The nanobody in this run covered an exposed stretch of β-strands and the neighbouring loops on a C2 domain-containing protein from a percomorph fish. That surface mixes polar and aromatic side chains with acidic residues and accessible backbone. All the structures and binding outcomes here were computed, so they are predictions and not measurements.

Target sequence: MVIFNGQLKIKIREALDLKPTAWSLRHAVGPKTQTFLLDTYIALNVDDSRVGQTSTKQRTNSPAWNDEFTTEVHDGRRIELSVFHDAPIGYDDFVANCIIQFEDILHNGSKHFEDWVRLE

Starting nanobody: QVQLVESGGGLVQAGGSLRLSCAASGSISSIYEMGWYRQAPGKQRELVATIYKDGRIHYADSVKGRFTISRDNAKNTVYLQMNSLKPEDTAVYYCRHSIFSGGRRQKYWGQGTQVTVSS

Predicted starting complex, target first:
């Protein structure tokens, strides 16, 4: 298992076509069936540690956050990007996530990764 | 665990200015997100502005260029300077701060302060 030690710089740019998911209890019990515009942010974790989160972009299912984070990583194995709907009151609703293994980023010896990742 | 107290609301004529303050007390060392929301009668509460511990600032489109969020770290106080006020800015303004606890975002709200903008 490849582990990473060093400085990690991440820019979280944008997402396309985020949808409220059926797994959300809010949609299971809510009266609304129309397309909701989400107020979303991304929570950034390395392994089990929260590095930070983006700002919330209100009322868009294709947000452009463009937030940057820098963190020092010790024995890191994975990056988790989790998209939440920012509820002003109560719990935030999970929308989607992506887990990126450091092993996959470092496979070709590259120190840079930029790509679209599938959420869910 | 965290208490927030807003002040600075009131009645002002269109084109005028107000400055809101939100003082935080309690277990405040973990606060990472500090923000202002507003709720007009019959409408959903909406984000106005946010400032993060790392210095990032974000505004709702409806207030960009007119409102300025800032903070005084020594006083644990966040400010919202509201210039060029319009009747549609009339709302109860709420301070909200967030911390991370156990991988969850915990949110703390103030009691709100009324802002009324007359034409």
């Amino acid at each position: 298992m490849v582990i990473f030690n060093g400085q990690l710089k991440i820019k979280i740019r944008e997402a396309l076509d985020l949808k409220p998911t059926a797994w959300s209890l809010r949609h299971a019990v809510g009266p609304k069936t129309q397309t909701f515009l989400l107020d979303t942010y991304i929570a950034l974790n390395v392994d089990d540690s929260r590095v930070g989160q983006t700002s919330t972009k209100q009322r868009t299912n294709s947000p452009a956050w463009n937030d940057e984070f820098t963190t020092e990583v010790h024995d890191g194995r994975r990056i988790e990007l989790s998209v939440f709907h920012d509820a002003p009151i109560g719990y935030d609703d999970f929308v989607a996530n992506c887990i990126i293994q450091f092993e996959d980023i470092l496979h070709n010896g590259s120190k840079h990764f930029e790509d679209w990742v599938r959420l869910e | 665990q965290v208490q927030l107290v807003e002040s600075g609301g009131g009645l002002v004529q269109a084109g005028g200015s107000l400055r809101l303050s939100c003082a935080a007390s309690g277990s405040i060392s973990s606060i990472y997100e500090m923000g202002w929301y507003r709720q007009a009668p019959g409408k959903q509460r909406e984000l106005v502005a946010t400032i993060y511990k790392d210095g990032r600032i974000h505004y709702a489109d409806s207030v960009k260029g007119r409102f300025t969020i800032s903070r005084d770290n020594a006083k644990n106080t966040v400010y919202l300077q509201m210039n060029s006020l319009k009747p549609e800015d009339t709302a109860v303004y709420y301070c909200r701060h967030s911390i991370f606890s156990g991988g969850r975002r915990q949110k703390y709200w103030g009691q709100g302060t009324q802002v009324t903008v007359s034409s």

Residues are numbered sequentially along each chain, not by an antibody scheme. At each step, a script made one mutation in the best design so far.

## Step 1: K107->M

The binder's K107, in CDR3, formed a salt bridge with the target's D92 and hydrogen bonds to the backbone of A87 and G90. The model indicated that K107->M weakened the interface, and it could not place the variant with confidence. Methionine has about the reach of lysine but neither its charge nor its hydrogen-bond donor, which this acidic loop probably required. K107 stayed.

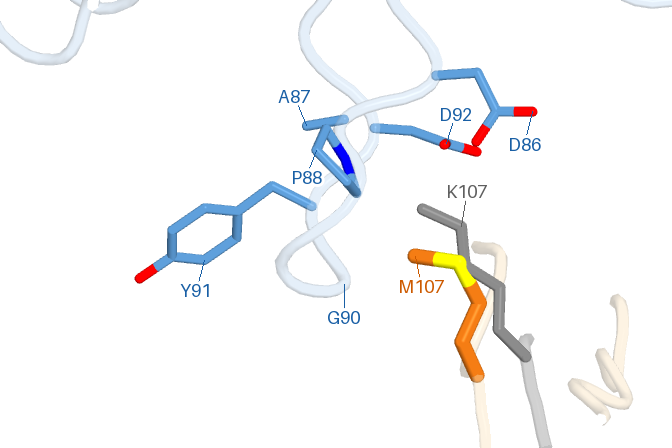
K107->M beside the target's D86, A87, G90 and D92, with the old side chain in gray, the new one in orange and target residues in blue. The close-ups each come from a single predicted structure, whose polar contacts are dashed; only those that persist from model to model count as bonds in the text.

## Step 2: R105->K

R105, also in CDR3, lay against the target's Y41 and formed salt bridges with D86 and D92. Compared with the starting design, the binder carrying R105->K showed a gain in predicted affinity. Lysine kept the Y41 packing and the bridge to D86 but gave up D92. The contacts alone did not explain the gain, although a slimmer charged tip may have fitted more easily. The mutation was carried forward.

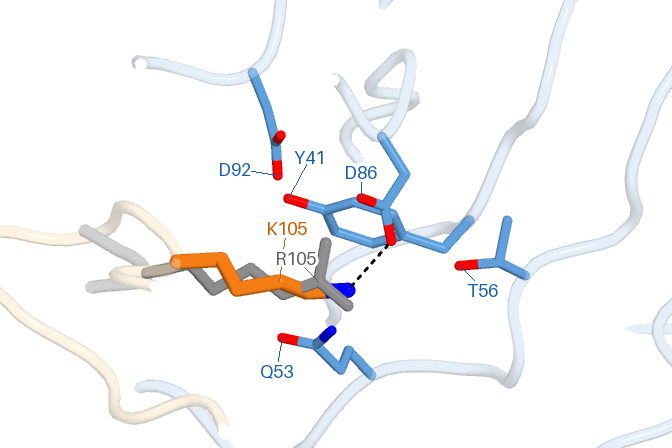
R105->K with the target's Y41, D86 and D92.

## Step 3: K105->G

The new K105 rested on the target's Y41 and paired with D86. The computed outcome of K105->G was a greatly destabilized complex, with no reliable pose. Glycine removed the hydrocarbon stem and the charge together, and may also have loosened CDR3, so the loss could not be assigned to any one of these. Lysine was retained.

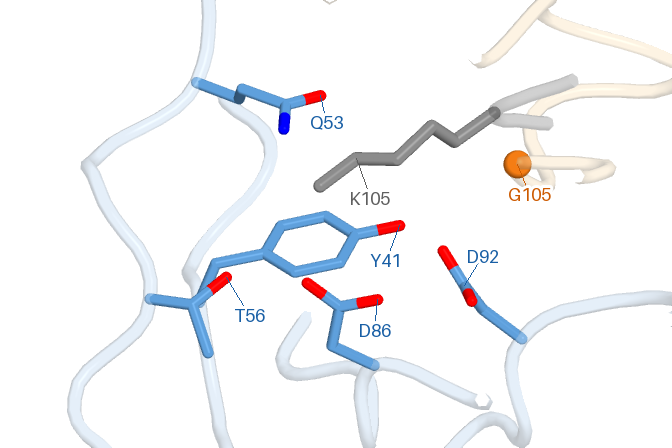
K105->G near the target's Y41, D86 and D92.

## Step 4: R56->V

In CDR2, R56 hydrogen-bonded to the backbone of the target's Q53, formed a salt bridge with D67 and leaned on F69. According to the model, R56->V weakened the interface severely, leaving the binder's position uncertain. A short, branched, nonpolar side chain probably could not span these residues, and it had nothing to offer a carboxylate. Arginine stayed.

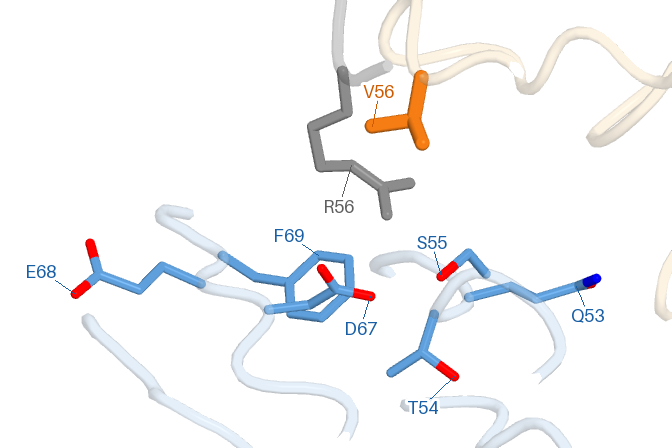
R56->V with the target's Q53, D67 and F69.

## Step 5: Y52->F

The binder's Y52, in CDR2, packed against the target's S55. Relative to the best design so far, Y52->F raised the predicted affinity. The ring still lay on S55, while elsewhere the binder's Y32 gained a hydrogen bond to the target's Q53 backbone and its R104 settled against the target's F84. The hydroxyl had no evident partner, and removing it may have let the binder seat more closely. F52 was kept alongside K105.

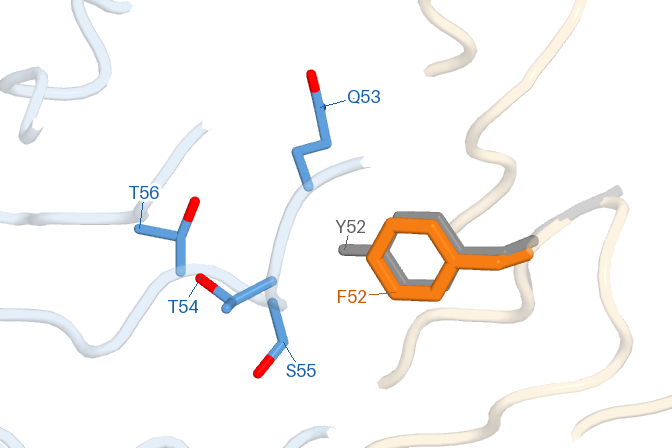
Y52->F beside the target's Q53, T54, S55 and T56.

## Step 6: Y32->G

Y32, in CDR1, lay against the target's Q53 and hydrogen-bonded to its backbone. Y32->G was predicted to destabilize the complex. Glycine made no lasting contact with the target, and the binder's R104 no longer packed on the target's F84. The tyrosine thus seemed both to hold the strand and to help position CDR3, and it was retained.

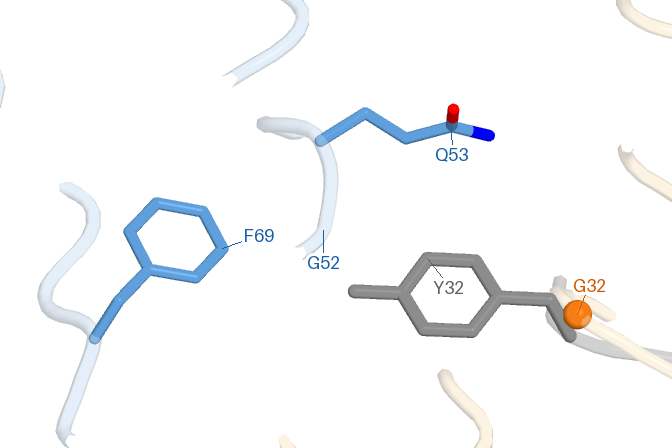
Y32->G with the target's G52, Q53 and F69.

## Step 7: G103->P

G103, in CDR3, only grazed the target's R50. The model had G103->P strengthening the interface by a wide margin. Proline packed against the target's F84, and its backbone hydrogen-bonded to Q53. Its neighbours shifted too: the binder's S101 gained a backbone hydrogen bond to the target's R50, and K105 gave up the salt bridge with D86 while gaining a hydrogen bond to the T54 backbone.

Proline restricts the backbone where glycine frees it, so it probably held CDR3 in a shape suited to the strands while adding a nonpolar surface for F84. The design carrying Y52->F/G103->P/R105->K became the best so far.

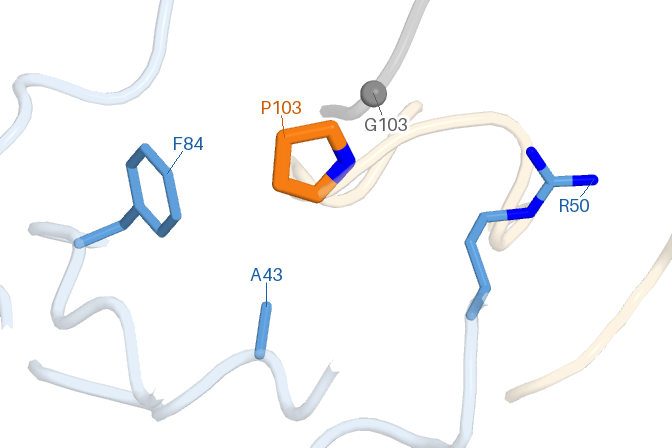
G103->P near the target's A43, R50 and F84.

## Step 8: K105->N

K105 now packed against the target's Y41 and Q53, hydrogen-bonded to T56 and the T54 backbone, and used its own backbone to bond with Y41. Against the best design so far, K105->N brought a large loss of predicted affinity. Asparagine managed only a hydrogen bond to Q53. Farther away, the binder's R45 lost its backbone bond to the target's Q58, and F52 and R56 stopped packing on the target's T54 and D67, respectively. A short, neutral amide apparently could not replace lysine's reach and charge, so K105 stayed.

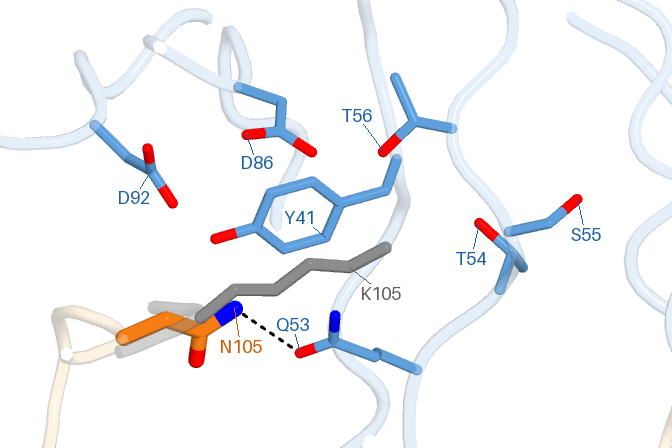
K105->N with the target's Y41, Q53, T54 and T56.

## Step 9: R56->G

The binder's R56 still bonded to the target's Q53 backbone and paired with D67, and it packed against D67 and F69. The modelled outcome of R56->G was a much less stable complex, with no trustworthy placement. Glycine leaves no side chain to clash, which suggested that the earlier trouble with valine came from losing arginine's interactions more than from crowding. R56 was kept.

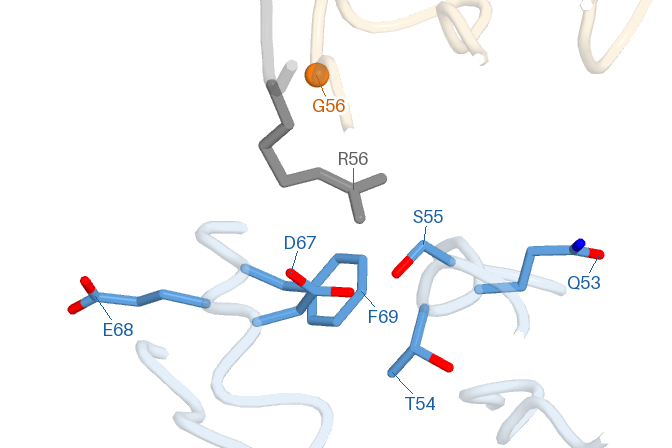
R56->G beside the target's Q53, D67 and F69.

## Step 10: R56->Y

The next mutation replaced the same arginine, with its hold on the target's Q53, D67 and F69, by an aromatic residue. The model said that R56->Y sharply weakened the interface, and it found no convincing pose. Tyrosine could in principle pack on F69 and donate a hydrogen bond, but it cannot form a salt bridge. Together with valine and glycine, it pointed to a need for a long, positively charged side chain. Arginine remained.

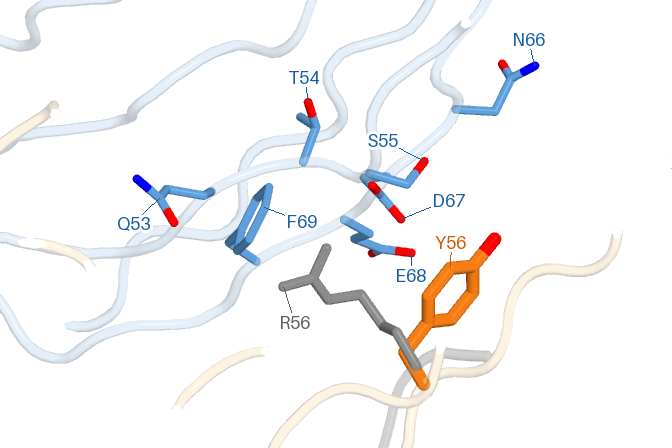
R56->Y, laid onto the earlier design's pose, with the target's Q53, D67 and F69.

## Step 11: K107->R

K107 at this point formed salt bridges with the target's D86 and D92 and a hydrogen bond to the A87 backbone. In comparison with the best design so far, the binder carrying K107->R showed a steep fall in predicted affinity.

Locally, arginine kept all of those interactions and added packing on the target's P88 and a bond to the G90 backbone, while K105 regained its bridge to D86. However, the binder's R45, S101 and P103 lost their backbone hydrogen bonds to the target's Q58, R50 and Q53, respectively. The larger head group may have satisfied the acidic loop at the cost of pulling the binder out of register elsewhere. Lysine stayed.

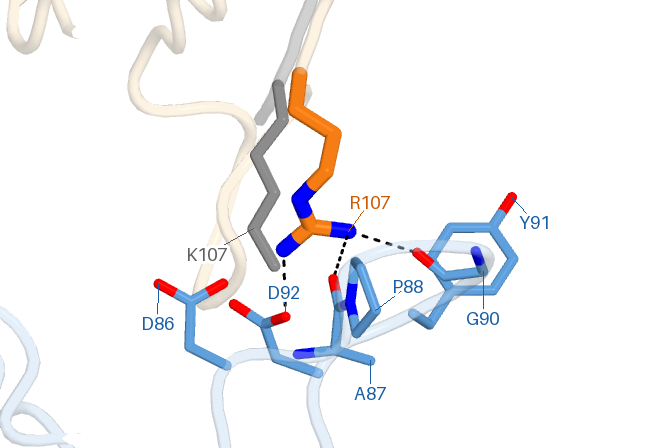
K107->R with the target's D86, A87, P88, G90 and D92.

## Step 12: Y32->E

The binder's Y32 lay across the target's G52 and Q53 and bonded to the Q53 backbone. Y32->E was computed to destabilize the complex greatly. Glutamate merely brushed the target's R50. The binder's K105 recovered its bridge to the target's D86 but lost its bond to T54, S101 lost its bond to R50, and R56 stopped packing on D67. A carboxylate was probably a poor substitute for a flat ring over this strand, even with an arginine nearby. Y32 was retained.

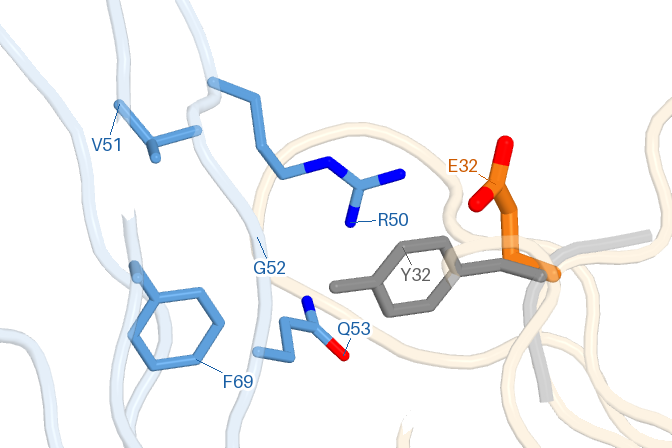
Y32->E near the target's R50, G52 and Q53.

## Step 13: K107->L

This step returned to K107, which paired with the target's D86 and D92 and bonded to the A87 backbone. In the model, K107->L left the interface far weaker and the pose unresolved. Like methionine, leucine offered only a nonpolar surface to carboxylates and backbone oxygens. Charge therefore seemed necessary here, although arginine had shown that it was not sufficient. K107 was kept.

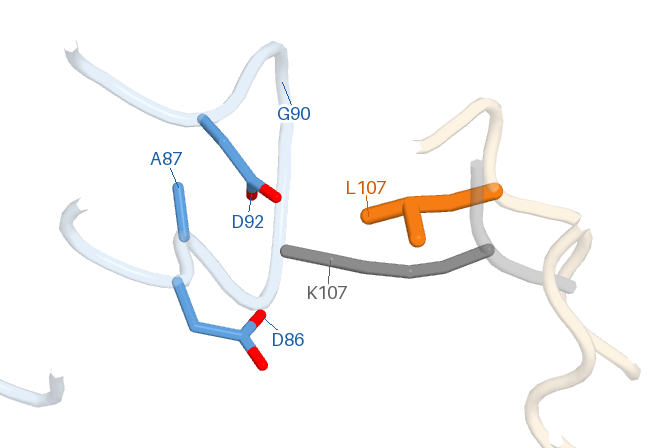
K107->L with the target's D86, A87, G90 and D92.

## Step 14: Y32->P

Y32 was still covering the target's G52 and Q53 and bonding to the Q53 backbone. Next to the best design so far, Y32->P gave much lower predicted affinity. Proline kept no consistent contact. In CDR3, F100 came away from the target's R50 and G52, and the backbone bond to R50 passed from S101 to G102. Every replacement for Y32 had disturbed CDR3, supporting the idea that the ring buttressed that loop. Tyrosine stayed.

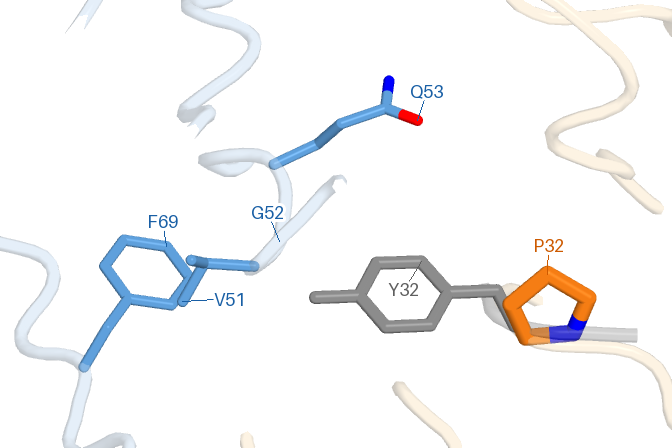
Y32->P beside the target's V51, G52 and Q53.

## Step 15: K105->F

The binder's K105 packed against the target's Y41 and Q53 and made hydrogen bonds to Y41, T54 and T56. The predicted outcome of K105->F was a heavily destabilized complex that could not be posed with confidence. A phenyl ring might have suited Y41, but it is rigid and cannot donate hydrogen bonds to the threonines. The site appeared to prefer a flexible stem with a charged tip, and lysine remained.

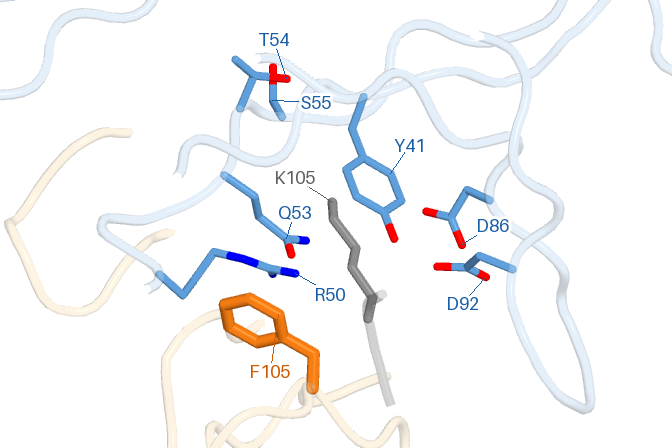
K105->F with the target's Y41, Q53, T54 and D86.

## Step 16: S101->D

S101, in CDR3, hydrogen-bonded through its backbone to the target's R50. The model said that S101->D left the interface about as strong as before. Aspartate made only glancing contact with R50, with neither the backbone bond nor a new salt bridge. That bond was perhaps dispensable on its own, or a loose charge attraction offset its loss. With no predicted gain, serine was kept.

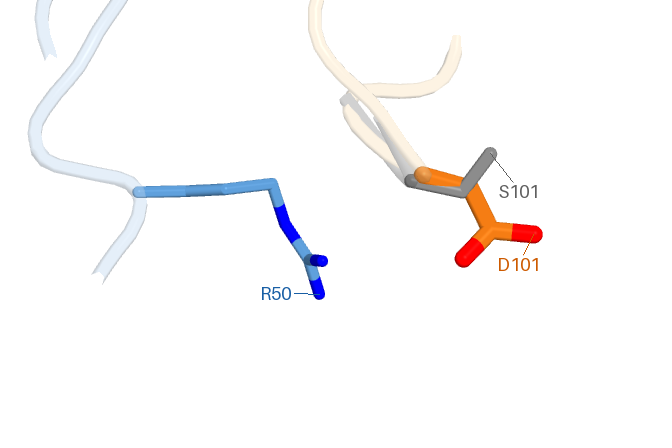
S101->D near the target's R50.

## Step 17: F52->A

The binder's F52 rested on the target's T54 and S55. Compared with the best design so far, F52->A showed a large loss of predicted affinity and gave no dependable pose. Since tyrosine had been workable and phenylalanine better, the ring probably supplied packing that a methyl group could not. F52 stayed.

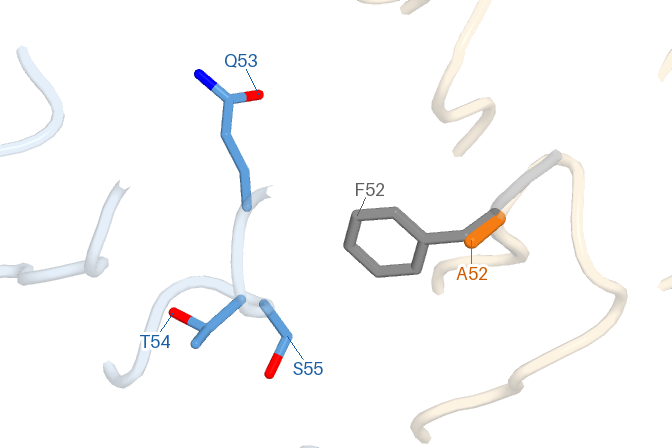
F52->A, laid onto the earlier design's pose, with the target's Q53, T54 and S55.

## What this target wants

The best design overall carried Y52->F/G103->P/R105->K. Its predicted binding was far better than that of the starting nanobody, and its interface was modelled with confidence.

Final nanobody: QVQLVESGGGLVQAGGSLRLSCAASGSISSIYEMGWYRQAPGKQRELVATIFKDGRIHYADSVKGRFTISRDNAKNTVYLQMNSLKPEDTAVYYCRHSIFSGPRKQKYWGQGTQVTVSS

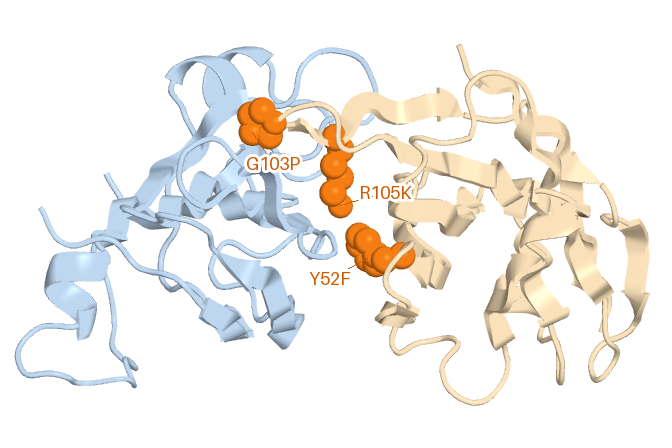
The whole final complex, with the target in pale blue, the binder in pale orange and the side chains that differ from the start as orange spheres.

The predictions favored a binder that covered the target's R50 to T56 stretch with rings and hydrogen bonds. That meant tyrosine at binder position 32 over the target's G52 and Q53, phenylalanine at 52 over T54 and S55, and proline at 103 against F84. They also favored particular positive residues: arginine at 56 for the target's D67 and F69, lysine at 105 between Y41 and the threonines, and lysine at 107 for D86 and D92.

The binder's H58, R96, F100 and R104, and framework residues Q44, R45, L47 and W109, also touched the target, but their preferences went untested. Position 101 tolerated aspartate without benefit.

The predictions argued against removing the rings at 32 or 52, and against neutral replacements at 56, 105 or 107. Even arginine did worse than lysine at 105 and 107, despite making additional local contacts. The favored side chains were those that appeared to suit their own site while leaving the rest of the interface in register.